A binder for this site on glutamyl-tRNA amidotransferase faces a problem of mixed chemistry. The target's helices display aromatic and aliphatic side chains among acidic and basic ones, so a partner has to cover oily patches while accommodating the charges around them. All structures here are modelled, and every effect on binding is a prediction drawn from them rather than a measurement.

Target sequence: MTILDRLNADLKTAMRSRDAERLSTLRMAISAMTYRRIERNEQLSEEDQADVLRKQVKQRDDAIEEFTKGGRPELAAKELREREILSTYLPAELTPEELRAQVHQMLAPLGQPLAFGAAMKAVMAQLKDRASGKAIQEAVREALAAKQA

Starting binder: DADDLIDAIIAEFFRFLRVALARLEAGEITEEQFERVVRKRRKKVIKKIRKILKALGRDPNDPDVVFFPEGFSPDGGTPESYRRLLDEYRARYR

Modelled complex:
Amino acid sequence: MTILDRLNADLKTAMRSRDAERLSTLRMAISAMTYRRIERNEQLSEEDQADVLRKQVKQRDDAIEEFTKGGRPELAAKELREREILSTYLPAELTPEELRAQVHQMLAPLGQPLAFGAAMKAVMAQLKDRASGKAIQEAVREALAAKQA
Amino acid sequence: DADDLIDAIIAEFFRFLRVALARLEAGEITEEQFERVVRKRRKKVIKKIRKILKALGRDPNDPDVVFFPEGFSPDGGTPESYRRLLDEYRARYR
């Protein structure tokens, strides 16, 4: 099941259980994915869907910071609850160090020269659920530069 | 559904607005900075709504699609006007 499939299934459950906060949060996430699909005029990969959710989480993190600094703990708590809901759909992320190590390990047995696209394909097959596509791209570029050295 | 997409985009704008007002009240941004960032975000919201309407074969300027109350400035307003807009939104949508 994709992230979007899980969101849609849980939306139906939230409607039946009358969990208004969860329903609202899931609707926001699903709508953000629908807009991204319209913007790109193509279906979203699993990594695209994760990127949309990571952005949704970051928006809540920014709001939590500002409401906490502004002495508005009730607003920060609401944002935190929404953030926690969204985070359940994202895999546990690798630290930058863990990601670099795993990418290096995956690419080390592959021969030279190695095209960026081929390296990305190999790494995404294993790590798409553990890091953002942007982070993986950076780690792959670093690993390819190291192999040339 | 188009209406659900538009409602979600509007809700995102009001989250942003509440955060921007909190920053203004905390003195982290000036009134001029507040008006600039809110105007920019408002333009992005309108653009997103138009894209959705267009993608679904509807008039991107459909007069029945209104996310700002009648009489609210199309170019934005003062922090006080946005506080009132936020209060109206909360009363309308809970």

Residues belong to the binder unless marked as the target's. Each round mutates the best design so far and is judged against it.

Round 1. How do A8→V and R41→Q affect recognition of the target?

Result: Predicted recognition is essentially the same, so the starting design stays. In helix 1, A8 only grazes target R27, M28 and S31, while the larger valine rests against the latter two, without evident benefit. Position 41, in helix 2, makes no lasting contact in either form.

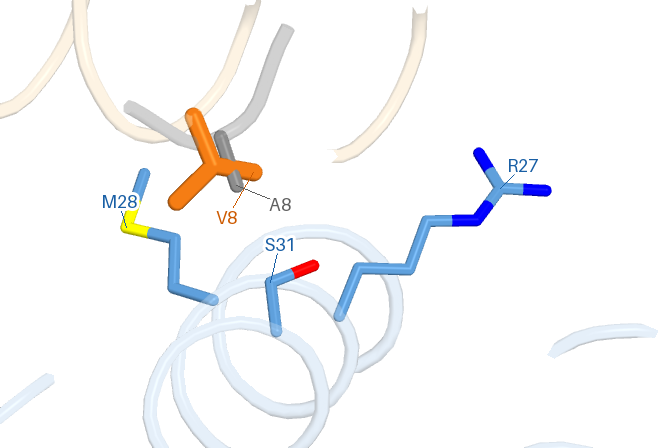
A8→V beside target R27, M28 and S31, with the old side chain gray, the new one orange and target residues blue. These views use one predicted model apiece and draw its polar contacts as dashes; a bond that most other predictions lack is treated as absent in the text.

Round 2. How would K51→M and R94→Y change engagement with the target?

Result: Modelled engagement is about unchanged, and neither is kept. In helix 2, methionine retains lysine's contact with target Y35 and also reaches target I38 and E39, while terminal residue 94 stays out of the interface. A wider footprint need not improve a design.

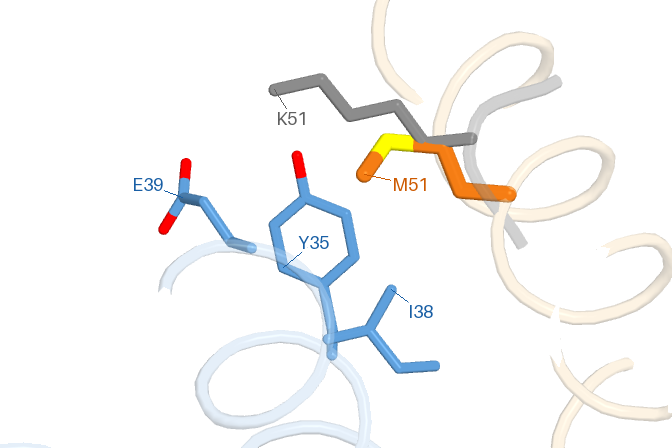
K51→M with target Y35, I38 and E39.

Round 3. Is the variant with A22→E and E28→L a tighter or a looser binder?

Result: Looser, by prediction, so it is dropped. In helix 1, E22 keeps alanine's contact with target F67 and adds target L75, placing a charge against oily side chains. In the loop, L28 lies on target E66 and F67 but gives up the salt bridge to target K69. Either change could explain the loss.

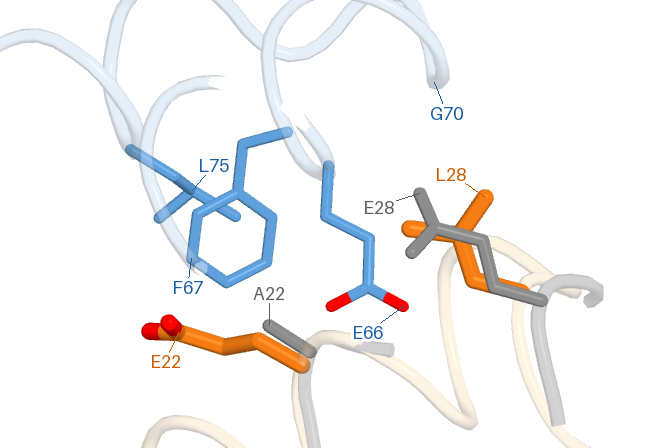
E28→L and A22→E near target E66, F67, G70 and L75, with the old binder laid onto the new pose.

Round 4. Is complex formation favoured or disfavoured by E28→D and R41→Y?

Result: Neither; computed formation is about the same, and the pair is set aside. The shorter aspartate still pairs with target K69 and still sits near the like charge of target E66, suggesting that either acid serves. Y41 finds no steady partner.

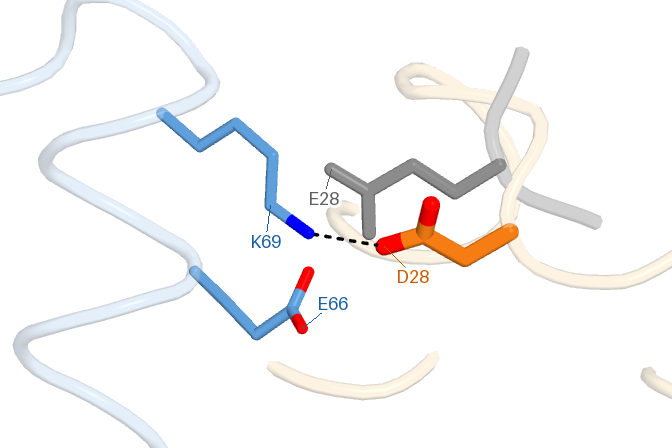
E28→D with target E66 and K69.

Round 5. What do A22→K and R41→F do to recognition?

Result: Predicted recognition suffers greatly, and both are discarded. The complex cannot be modelled reliably, so the new contacts are unknown. Since position 41 has already accepted an aromatic ring, the likelier cause is a long, charged lysine where alanine fitted against target F67.

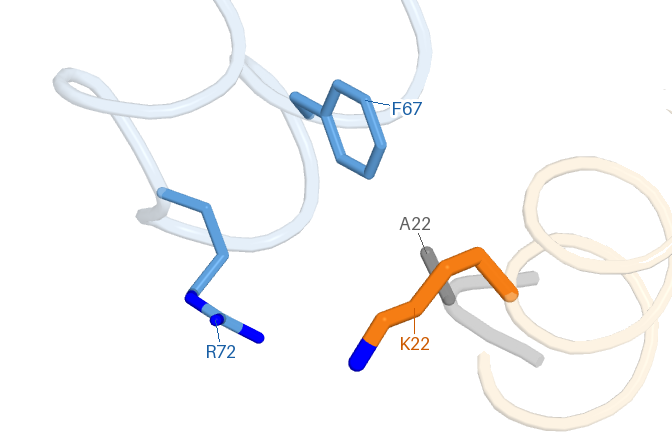
A22→K with target F67 and R72.

Round 6. How would R23→D and K51→E alter engagement?

Result: They sharply weaken predicted engagement, leave no trustworthy bound arrangement and are dropped. R23, in helix 1, lay against target E66, which might repel an aspartate. K51 lay on target Y35, and its charge reversal may also contribute.

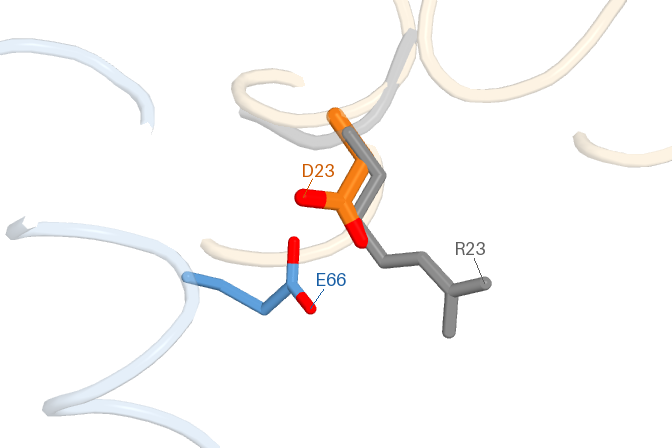
R23→D near target E66, with the variant laid onto the earlier design's pose.

Round 7. Relative to the best design so far, do E12→D and K48→M give a tighter or a looser binder?

Result: Tighter, as modelled, and both are carried forward. In helix 1, E12 hydrogen-bonded to target Q56, whereas D12 rests on target M28. In helix 2, M48 keeps lysine's contact with target Y35, and its uncharged, sulfur-bearing chain plausibly suits the ring better. Elsewhere, D4 and A8 settle against target R27, and L5 gains a backbone hydrogen bond to target S31. Neither mutation can be credited alone.

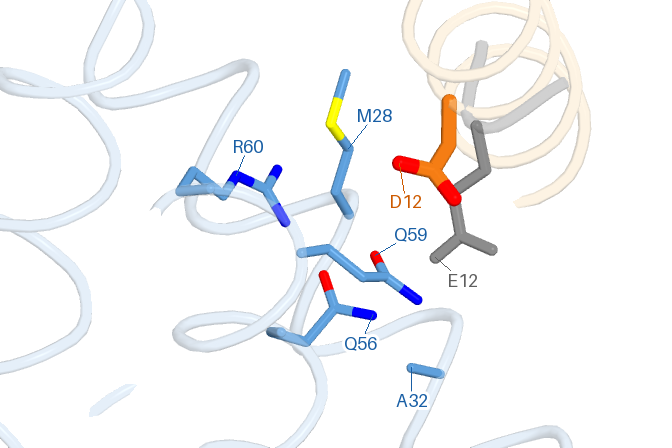
E12→D with target M28, Q56, Q59 and R60.

Round 8. Do A8→V and R41→H favour or disfavour the complex?

Result: They are predicted to disfavour it and are not kept. Valine shifts position 8 from target R27 and M28 to target M28 and S31, while histidine loses R41's faint touch on target Q59. D4 leaves target R27, and target S31 loses both the L5 hydrogen bond and its contact with I9. The same valine appeared harmless in round 1, so the changed background or the histidine may matter.

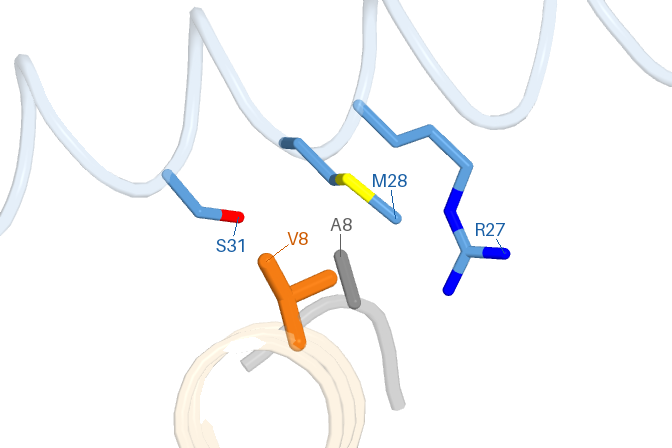
A8→V with target R27, M28 and S31.

Round 9. What is the effect of L5→R and E28→A on recognition?

Result: Computed recognition suffers badly, with no dependable placement of the binder, so both are rejected. Arginine brings charge into helix 1 where leucine sat against target S31, and alanine cannot form the salt bridge to target K69. Either could be responsible.

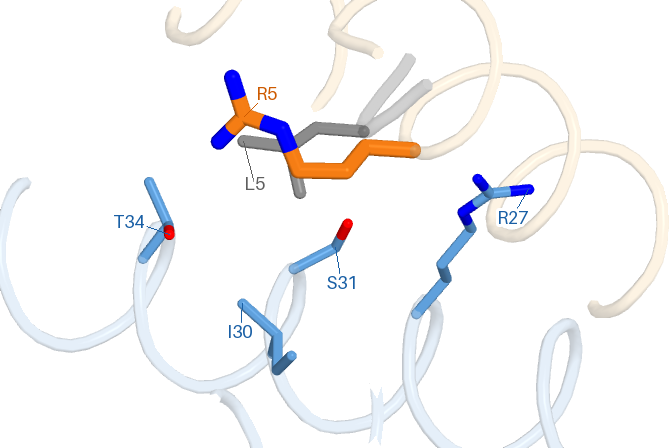
L5→R with target R27, I30, S31 and T34.

Round 10. How does engagement respond to I9→L and R23→E?

Result: It is expected to weaken greatly; the bound geometry is uncertain, and neither is kept. In helix 1, I9 touched target S31, and R23 formed a salt bridge with target E66. As in round 6, an acid at 23 would presumably turn attraction into repulsion, though the different branching at 9 may also count.

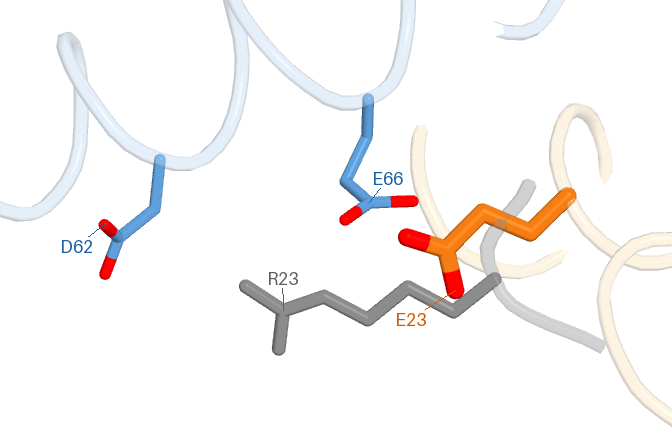
R23→E with target D62 and E66.

Round 11. Is binding tighter or looser with R15→N and V19→F?

Result: Far looser in the prediction, which yields no credible complex, so the pair is dropped. In helix 1, R15 hydrogen-bonded to target Q59 and paired with target E79, and asparagine lacks both its reach and its charge. V19 nestled among target A63, E66 and F67, where phenylalanine may be too bulky.

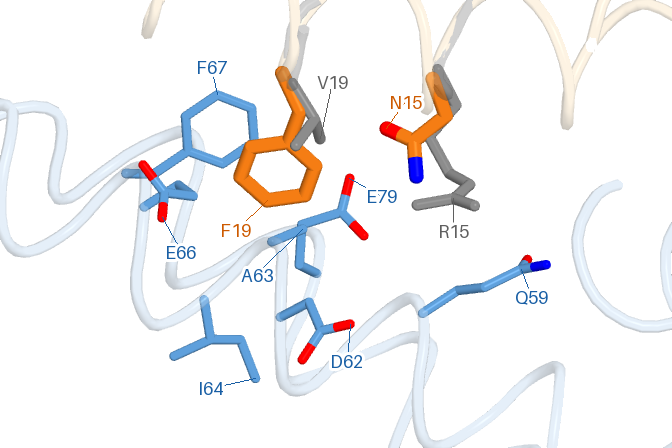
R15→N and V19→F near target Q59, A63, E66, F67 and E79, with the variant laid onto the earlier design's pose.

Round 12. Is association favoured or disfavoured by A11→Y and D12→L?

Result: Strongly disfavoured, as computed, and both are discarded. In helix 1, A11 brushed target M28 and D12 rested on it. Tyrosine may crowd that spot, or leucine may remove a useful acid, but the modelled complex is too uncertain to tell.

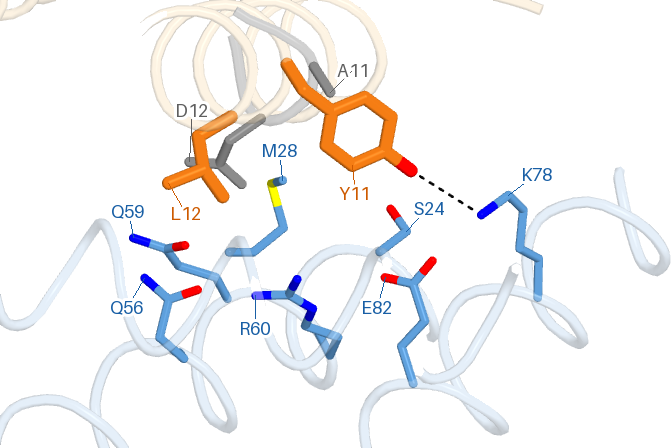
D12→L and A11→Y with target M28, Q56, Q59 and R60.

Round 13. How well is the target recognised after R15→Y and K47→N?

Result: Predicted recognition falls steeply, no reliable binding mode emerges, and neither is kept. K47, in helix 2, only skimmed target Y35. Suspicion therefore falls on position 15, where tyrosine cannot replace the salt bridge to target E79.

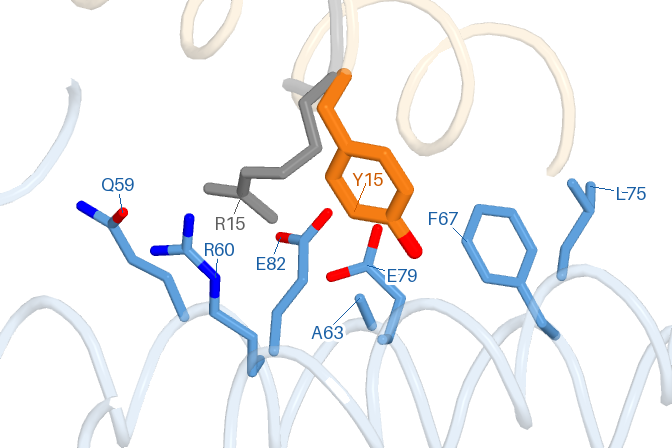
R15→Y near target Q59, R60, E79 and E82, with the variant laid onto the earlier design's pose.

Round 14. How would R18→H and A26→L change engagement?

Result: They strengthen modelled engagement, and both are carried forward. In helix 1, H18 covers target F67 and L75 as arginine did, with a compact, mostly neutral ring that may suit this oily patch. A26 had no lasting contact, whereas L26 reaches target K69 and G70, extending the helix's footprint. I52 gains contact with target Y35, although some contacts with target R27 and S31 lapse. The gain belongs to the pair.

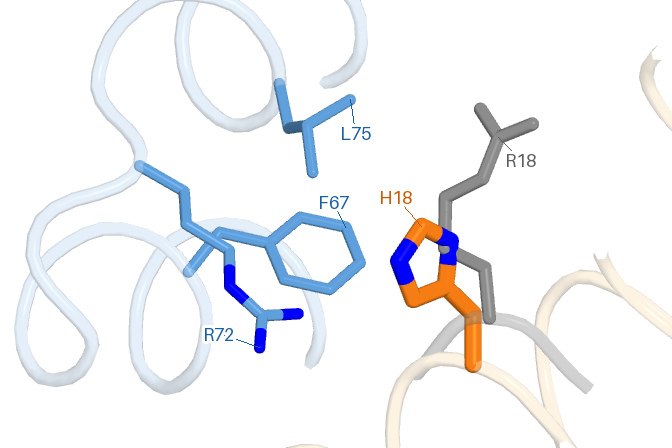
R18→H with target F67, R72 and L75.

Round 15. Do A8→M and R15→Q make a tighter or a looser binder?

Result: Much looser, by prediction, so neither is kept. M8 adds target S31 to alanine's contact with target M28. Q15 offers a hydrogen bond to target E79 in place of salt bridges to target E79 and E82. Together with rounds 11 and 13, this points to the lost charge, although R15 is never mutated alone.

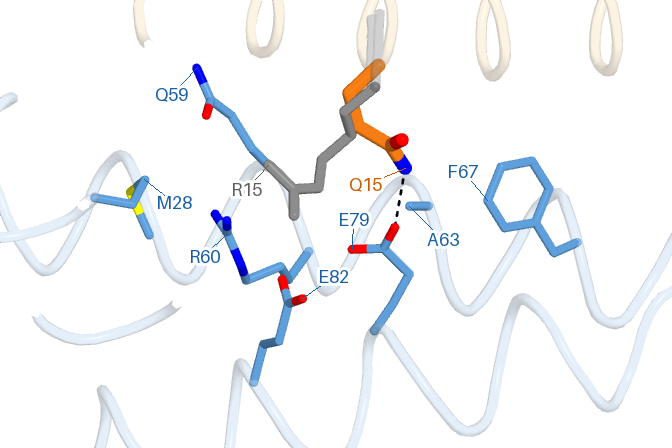
R15→Q with target Q59, R60, E79 and E82.

The best design overall comes from round 14. It carries E12→D, R18→H, A26→L and K48→M, has a confidently modelled interface and is predicted to bind far better than the start.

Final binder: DADDLIDAIIADFFRFLHVALARLELGEITEEQFERVVRKRRKKVIKMIRKILKALGRDPNDPDVVFFPEGFSPDGGTPESYRRLLDEYRARYR

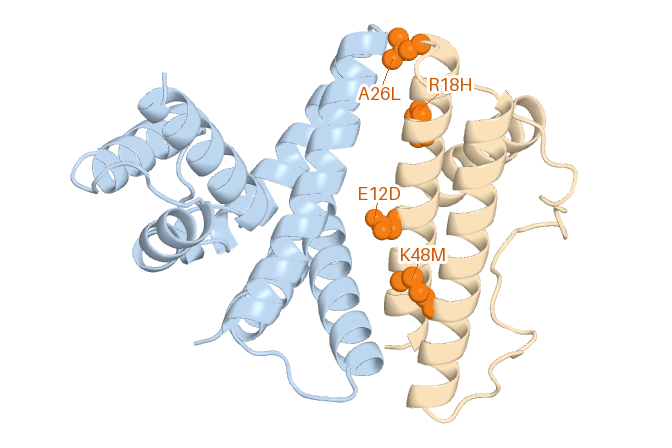
The final complex, with the target pale blue, the binder pale orange and side chains that differ from the start as orange spheres.

The predictions favour a binder whose first helix combines charge pairing with close packing. The preferred charges are arginine at 15 for target E79 and E82, arginine at 23 for target E66, and an acid at loop position 28 for target K69. Around target A63, F67 and L75, they favour compact side chains: H18, V19 and A22, with L26 reaching on to target K69 and G70. L5, A8 and the short acid D12 cover target M28, S31 and T34, while the nonpolar M48, I52 and A55 of helix 2 cover target Y35 and I38.

Because the mutations come in pairs, each preference is an inference. On that footing, the predictions argue against replacing R15, putting an acid at 23, adding charge at 5 or 22, removing the acid at 12 or 28, and placing large rings at 11 or 19.